Binder design against an archaeal NADH-quinone oxidoreductase subunit C

The target was NADH-quinone oxidoreductase subunit C from Archaea, or possibly one domain of it.

Target sequence: MLMGITPEEICKDLKDKVKEIEKCEKMAPNQLLVTTSSDKICEVIEKISNNYNAYHLSTISAVDLGKEIELNYHLFSYKYMVDITVRCSIPKDNPRIKSIIDVIPGAILYEMEVHDLFGVYFEGNPNMNERLILPEDWPEDLPPPLWKDVKTEELRKRLYKQ

Starting minibinder: DDEMIERIRAVLEANGGQIDYIGYADIEYDDDGRPVPVVAVEVIFAEEQDAVAAIKRLARDYRVKIEVLPPPNPGGKELDLSIRFRPRN

Folding the sequences together gives this model.
Amino acid sequence: MLMGITPEEICKDLKDKVKEIEKCEKMAPNQLLVTTSSDKICEVIEKISNNYNAYHLSTISAVDLGKEIELNYHLFSYKYMVDITVRCSIPKDNPRIKSIIDVIPGAILYEMEVHDLFGVYFEGNPNMNERLILPEDWPEDLPPPLWKDVKTEELRKRLYKQ
Amino acid sequence: DDEMIERIRAVLEANGGQIDYIGYADIEYDDDGRPVPVVAVEVIFAEEQDAVAAIKRLARDYRVKIEVLPPPNPGGKELDLSIRFRPRN
């Protein structure tokens, strides 16, 4: 803990300053979890970044929860030496969310990875009609490869046609 | 043998990448105990779409793990990337 402020104080301050935050909680000594709705993601990330110097996006991760895809934006503040994860969920049957590249340009590649692997469409990212990691001829009727119910054997059969 | 490094270098540079570091990382082993080369790269691209083009090209041949580092110039379009390349199975 540096700069004389605790993670608990950061959460309280963020909840006061950023009304779009639904929940803020300490997960570990230097790790905070902020929960917000998907339609507020850009506002929340922008305000957290500006108020806590959390401009470094270390990754975007996704988890298939069955009916929803959970998105986690992992921000780091070198000034406060704290990880701030911003979490939201989107419907799996229509997985769309606004791109954050206008706030953090480096997100462009992470968004493309999540798009490839989980099928999330990031509105405003110009690369959503392309694949970064998956082959360009990936069949559109195949599910995203990291969905919970997708099995590697079934993908292999379809892609290699045995 | 440096064939993998030279292929990666060529694609990164052809797309305008300015390589700060390229070399083998620690050796990894597959399920059969065979060594798997891992190439680690630190590279800066002046334009976002040049980085996308380079990575898209290399992902055809390699598994790619990308880390976006803090930009060298705040407010610019430069991407400072730490990338690990592994052979595809």
């Amino acid at each position: 803990m540096l700069m004389g402020i605790t993670p608990e104080e950061i959460c309280k301050d963020l909840k006061d300053k950023v009304k779009e935050i639904e929940k803020c909680e300490k997960m570990a000594p230097n790790q905070l979890l902020v929960t917000t709705s998907s339609d507020k993601i850009c506002e929340v990330i922008e305000k957290i970044s500006n108020n806590y110097n959390a401009y470094h996006l270390s990754t975007i991760s996704a988890v298939d929860l069955g009916k929803e895809i959970e998105l986690n934006y992992h921000l780091f503040s070198y000034k406060y030496m704290v990880d701030i994860t911003v979490r939201c969920s989107i419907p799996k049957d229509n997985p769309r969310i606004k791109s954050i590249i206008d706030v953090i340009p480096g997100a462009i590649l992470y968004e493309m990875e999540v798009h490839d692997l989980f099928g999330v469409y990031f509105e405003g990212n110009p690369n959503m009609n392309e694949r970064l990691i998956l082959p360009e001829d990936w069949p559109e009727d195949l599910p995203p490869p990291l969905w919970k119910d997708v099995k590697t054997e079934e993908l292999r059969k379809r892609l290699y046609k045995q | 043998d440096d064939e993998m490094i030279e292929r990666i270098r060529a694609v990164l540079e052809a797309n305008g990448g300015q390589i700060d570091y390229i070399g083998y990382a620690d050796i990894e082993y597959d399920d059969d105990g065979r060594p798997v080369p891992v190439v680690a790269v630190e590279v800066i691209f002046a334009e976002e779409q040049d980085a996308v083009a380079a990575i898209k090209r290399l992902a055809r041949d390699y598994r790619v793990k990308i880390e976006v580092l803090p930009p060298p110039n705040p407010g610019g379009k430069e991407l400072d990337l730490s990338i690990r390349f592994r052979p595809r199975n």

Every structure here was predicted, and every verdict on binding was computed from those structures rather than measured.

Mutant 1. Predicted affinity for the G75R variant went up relative to the starting design. The binder's G75 sat in a loop and had no lasting contact with the target, whereas arginine formed a hydrogen bond with N50 on a target helix. Its long side chain and polar tip probably reached a partner that glycine could not. This mutant became the baseline, the best design so far and the parent of the next mutant.

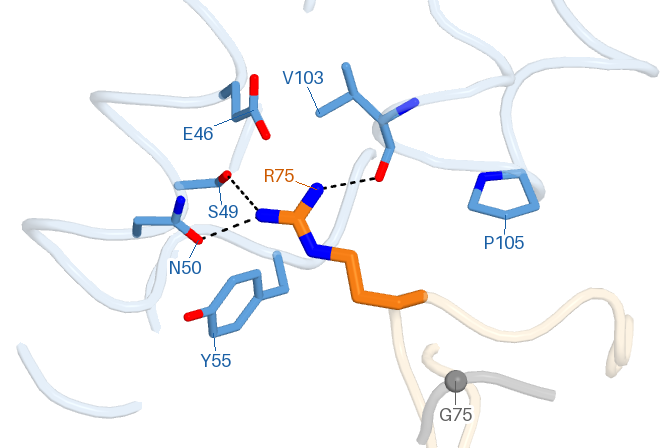
G75R near the target's S49, N50, Y55 and V103, with the old side chain in gray, the new one in orange and target residues in blue. The close-ups each come from a single predicted structure, whose polar contacts are dashed; a bond that most other predictions lack is treated as absent in the text.

Mutant 2. With G17A, predicted binding was comparable to the baseline. Neither glycine nor alanine engaged the target from this binder loop. Elsewhere, the binder's V68 and L79 came to rest against the target's G106 and I108, respectively, while the binder's Q49 lost its hydrogen bond to the target's N127. These shifts either balanced or mattered little, and the edit was not kept.

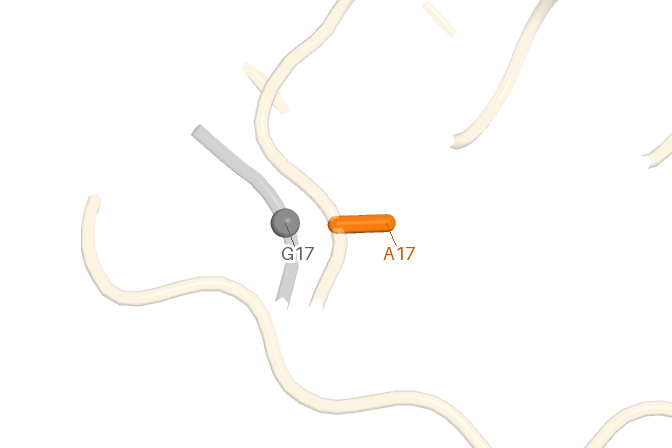
G17A, with no target residue close enough to be drawn.

Mutant 3. After R60G, the modelled complex stayed about as strong as before. R60, in the binder's second helix, had formed a salt bridge with the target's E136, and glycine offered no replacement. The bridge therefore seemed dispensable, as charge pairs often are when water competes for both partners. The baseline was unchanged.

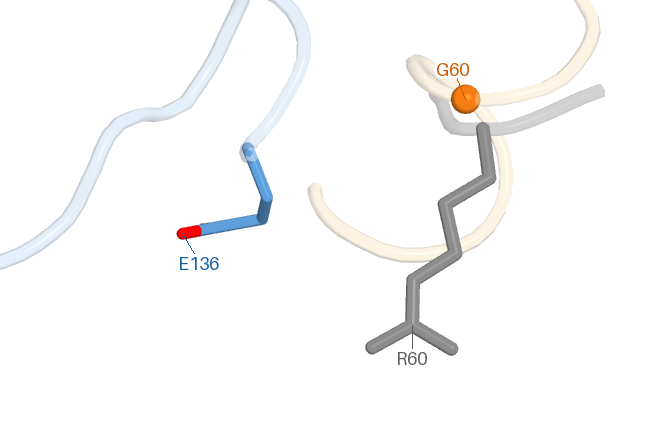
R60G and the target's E136.

Mutant 4. V52M+V64M+P70H greatly impaired predicted binding, and the binder could no longer be placed reliably on the target. In the baseline, V52 in the binder's second helix had packed against the target's M112, V64 in its fifth strand had grazed the target's I133, and its loop residue P70 had rested on the target's H56 and Y78. Every replacement was larger, so crowding was a plausible cause, but no single edit could be blamed. All three were discarded.

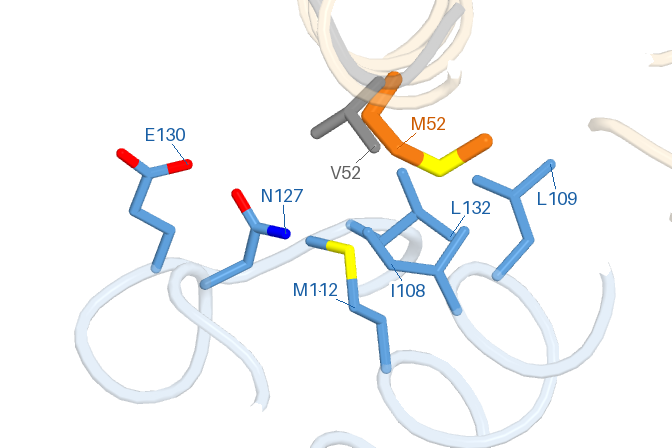
V52M, with the variant laid onto the earlier design's pose, near the target's I108, L109, M112 and L132.

Mutant 5. Predicted affinity for the L79P variant fell sharply. L79, in the binder's sixth strand, had lain against the target's L109, and with proline there the model found no convincing bound arrangement. Proline lacks a backbone NH and fits poorly in most strands, so it may have distorted the binder's sheet as well as removing a hydrophobic contact. Leucine was retained.

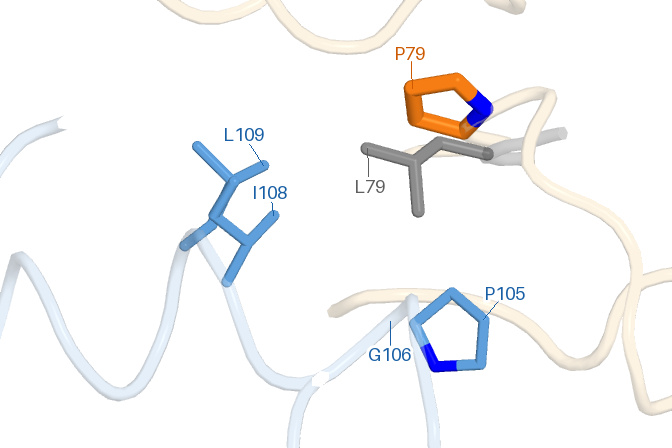
L79P beside the target's P105, G106, I108 and L109.

Mutant 6. With Q49A+P74Q, binding was expected to be poorer. In the binder's second helix, alanine could not make Q49's hydrogen bond to the target's N127. In a binder loop, P74 had packed against the target's Y55, which glutamine only brushed, and nearby P70 lost the target's Y78. New packing by the binder's A59, V68 and L79 did not compensate. Since mutant 2 had lost the same hydrogen bond without evident cost, suspicion fell on the loop, although neither edit was isolated. Both were dropped.

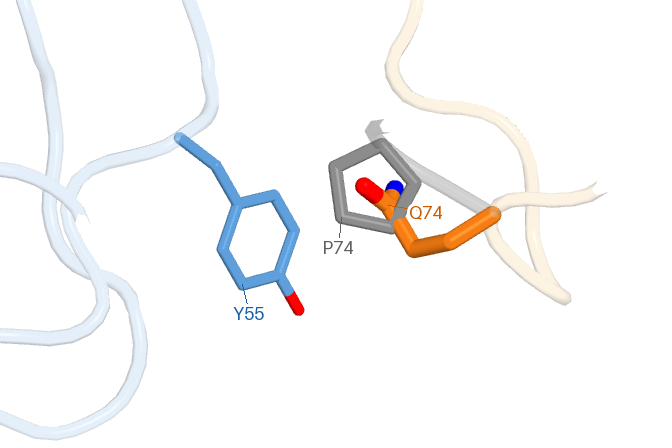
P74Q and the target's Y55.

Mutant 7. Owing to R75I, the modelled complex weakened. Isoleucine could not reproduce arginine's hydrogen bond to the target's N50 and found no stable contact of its own. The binder's L79 also slipped off the target's L109. Together with mutant 1, this suggested that the loop position needed reach and a polar tip, and that hydrophobic bulk was no substitute. Arginine stayed.

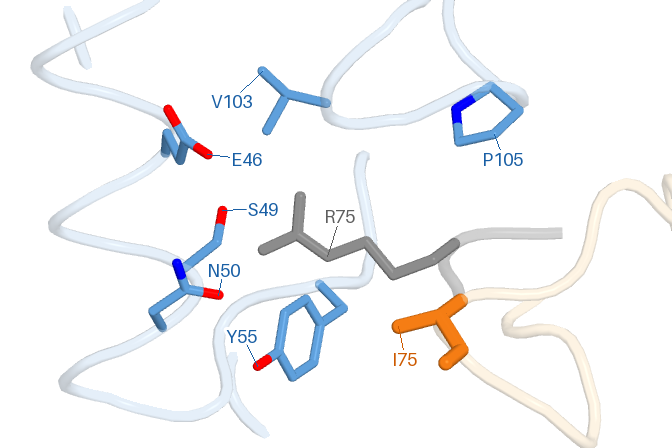
R75I near the target's S49, N50, Y55 and V103.

Mutant 8. E48H+V68I impaired predicted binding. In the binder's second helix, E48 had packed against the target's I108, and histidine added the target's P105. In the binder's fifth strand, isoleucine preserved V68's packing and backbone hydrogen bond with the target's Y110, and also reached the target's G106 and L109. Both side chains thus touched more of the target, so the contacts did not explain the decline. Neither edit was carried forward.

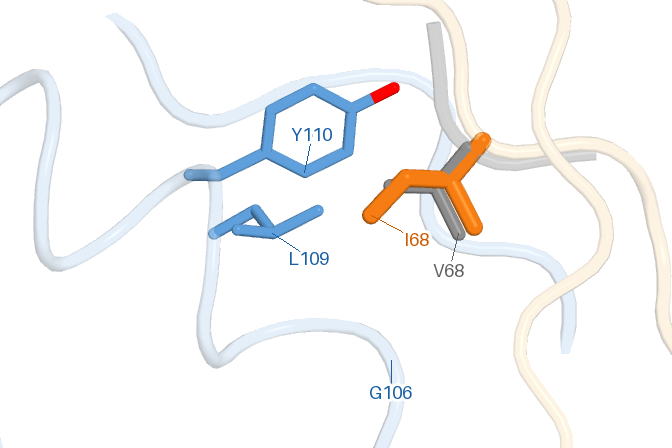
V68I against the target's G106, L109 and Y110.

Mutant 9. Predicted affinity for the L12A+N73E variant rose. Position 12 lay in the binder's first helix and position 73 in one of its loops, and neither held a contact with the target before or after. An indirect effect on the fold or on the loop carrying R75 was possible, but the contacts gave no explanation. The pair entered the baseline together.

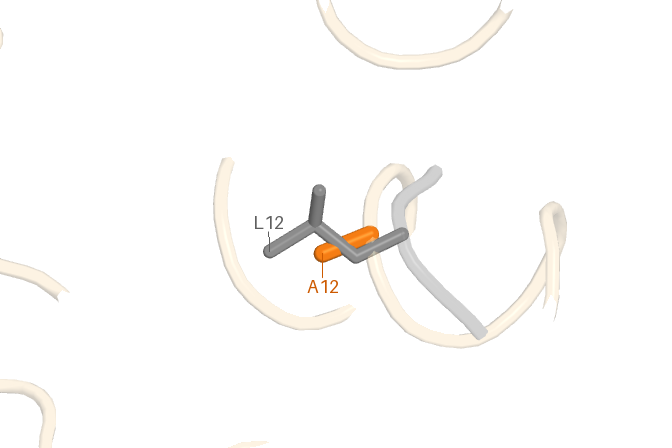
L12A, with no target residue within drawing range.

Mutant 10. With A59L, binding was likely to be poorer. A59, in the binder's second helix, had only skimmed the target's L132 and I133. Leucine packed against the target's L132, and the binder's L79 gained the target's P105 and G106. However, the binder's R75 lost hydrogen bonds that it made in this baseline to the target's S49 and the backbone of V103. The added bulk may have tilted the binder, improving local packing at a cost elsewhere. Alanine was kept.

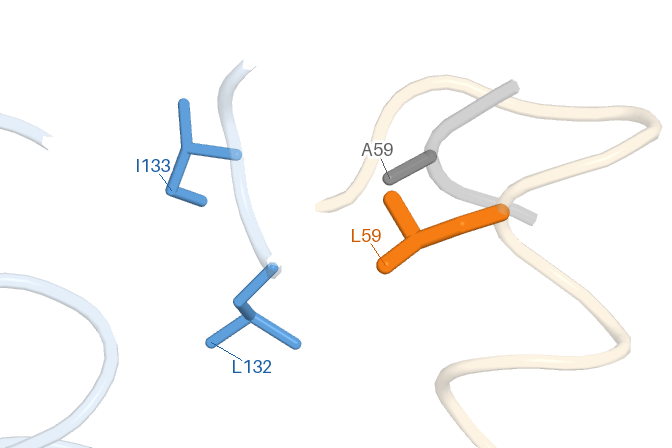
A59L beside the target's L132 and I133.

Mutant 11. Owing to E48A, the modelled complex strengthened. In this baseline, the binder's E48 lay against the target's P105 and I108, and alanine kept only I108. The binder's R75 also lost its hydrogen bond to the backbone of the target's V103. The gain probably came from removing a charge from a nonpolar surface, where glutamate would shed water without finding a partner. Alanine also suits a helix well. E48A joined the baseline.

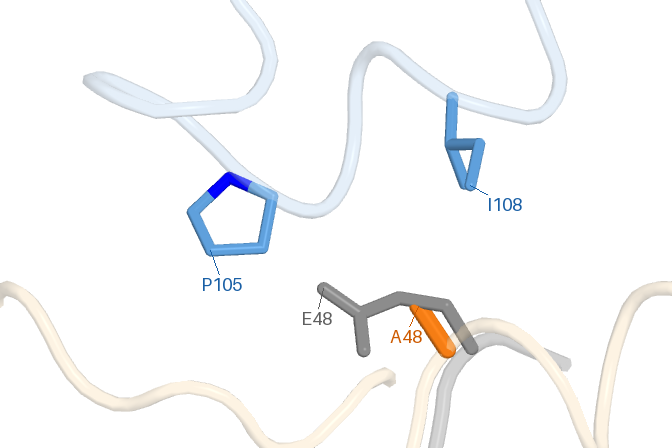
E48A facing the target's P105 and I108.

Mutant 12. R63Q left predicted binding about where it was. Neither arginine nor glutamine at this position in the binder's fifth strand made a persistent contact with the target, so the positive charge appeared to contribute little. The edit was not adopted.

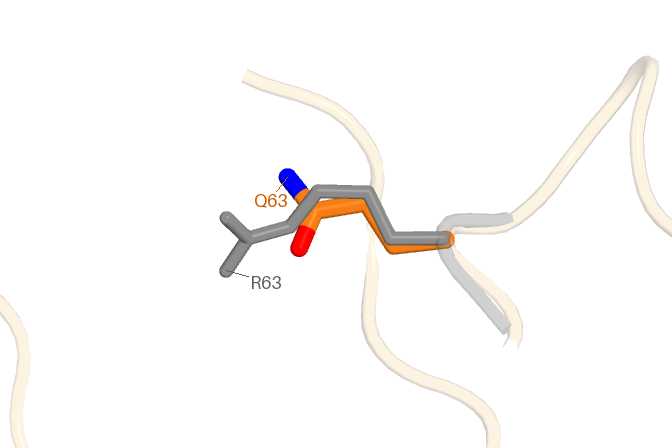
R63Q, with no target residue near enough to appear.

Mutant 13. Predicted affinity for the L69D+R75V variant dropped steeply. At binder loop position 69, leucine and aspartate both just grazed the target's H56. Valine at 75 gave up arginine's hydrogen bond to the target's N50 and its packing on the target's Y55, while the binder's V52 lost the target's I108. The loss of arginine echoed mutant 7, though the new charge at 69 may have added to the damage. Both edits were rejected.

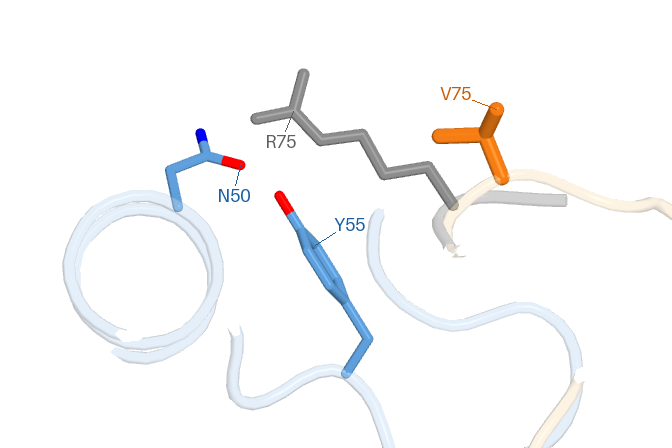
R75V near the target's N50 and Y55.

Mutant 14. With V52I+E67D+L69M, binding was expected to be better. In the binder's second helix, isoleucine kept V52's packing on the target's I108 and M112 and extended it to L109. Binder positions 67, in the fifth strand, and 69, in a loop, remained in only slight contact with the target's Y110 and H56, respectively. Elsewhere, the binder's R75 regained its hydrogen bond to the backbone of the target's V103, and K77 settled on the target's P105. The binder's K56 shifted its packing from the target's E130 to L132. Better filling of the hydrophobic patch was a plausible explanation, but V52I was never tested alone. All three edits entered the baseline.

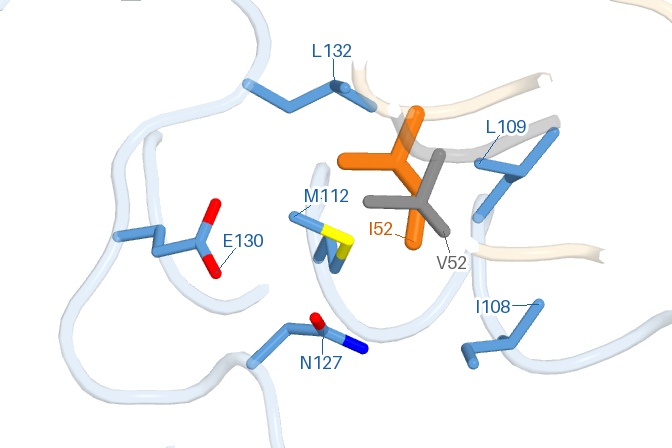
V52I against the target's I108, L109 and M112.

Mutant 15. Owing to V68I, the modelled complex weakened greatly. Isoleucine retained this binder strand's backbone hydrogen bonds to the target's H56 and Y110 and its packing on Y110, and again added the target's G106 and L109. No lost contact accounted for the result. Valine may already have filled the space, leaving the extra carbon to strain the fit, which would also agree with mutant 8. Valine stayed.

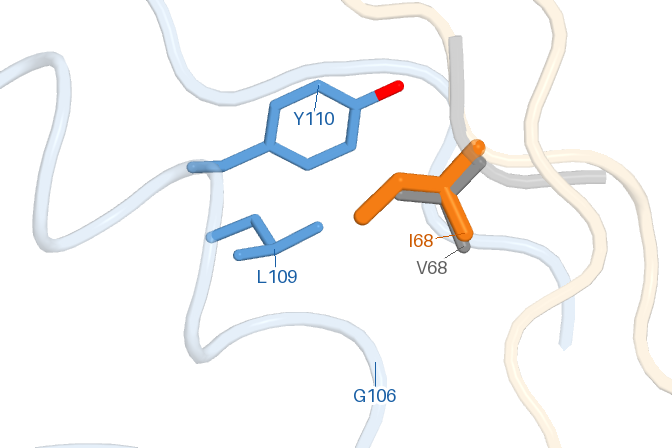
V68I next to the target's G106, L109 and Y110.

Mutant 16. K56M impaired predicted binding. K56, in the binder's second helix, had formed a salt bridge with the target's E130 while lying against the target's L132. Methionine packed on both residues but could not pair with the carboxylate. Since it has a similar length to lysine, the missing charge was the likely cause. The baseline stood.

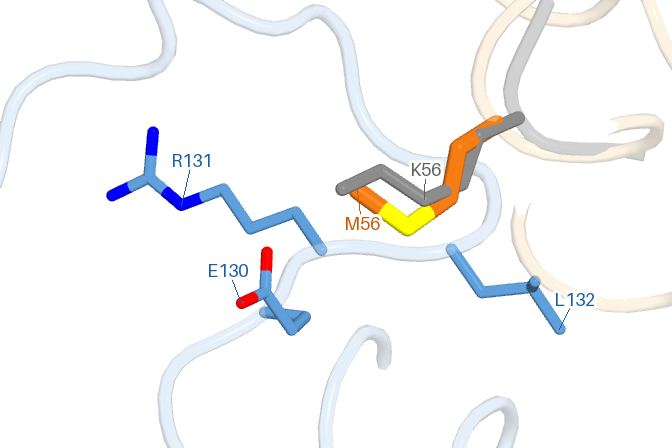
K56M among the target's E130, R131 and L132.

The best design overall was mutant 14, carrying L12A+E48A+V52I+E67D+L69M+N73E+G75R. It was predicted to bind far better than the starting design, and its interface was modelled with confidence.

Final minibinder: DDEMIERIRAVAEANGGQIDYIGYADIEYDDDGRPVPVVAVEVIFAEAQDAIAAIKRLARDYRVKIDVMPPPEPRGKELDLSIRFRPRN

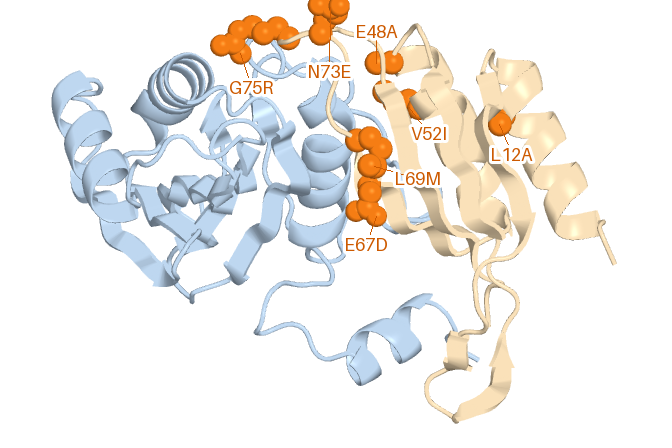
The whole final complex, with the target in pale blue, the binder in pale orange and side chains that differ from the start as orange spheres.

The predictions favored closely fitted nonpolar side chains over the target's I108, L109, M112 and L132. The binder supplied these through A48, I52, I55, L79 and L81, although I55 and L81 were never varied. The binder's V68 anchored a strand through backbone hydrogen bonds to the target's H56 and Y110, and its P70 and P74 rested on the target's H56, Y78 and Y55.

Around this core, the predictions favored long, positively charged side chains at two binder positions. R75 hydrogen-bonded to the target's S49, N50 and V103 backbone while packing on Y55, and K56 paired with the target's E130. The binder's R60 salt bridge to the target's E136 appeared optional.

The predictions argued against glutamate at binder position 48, extra bulk at 59 or 68, proline at 79, and hydrophobic replacements at 56 or 75. They favored a small residue at 48, valine at 68 and well-matched charges at the edges over simply touching more of the target.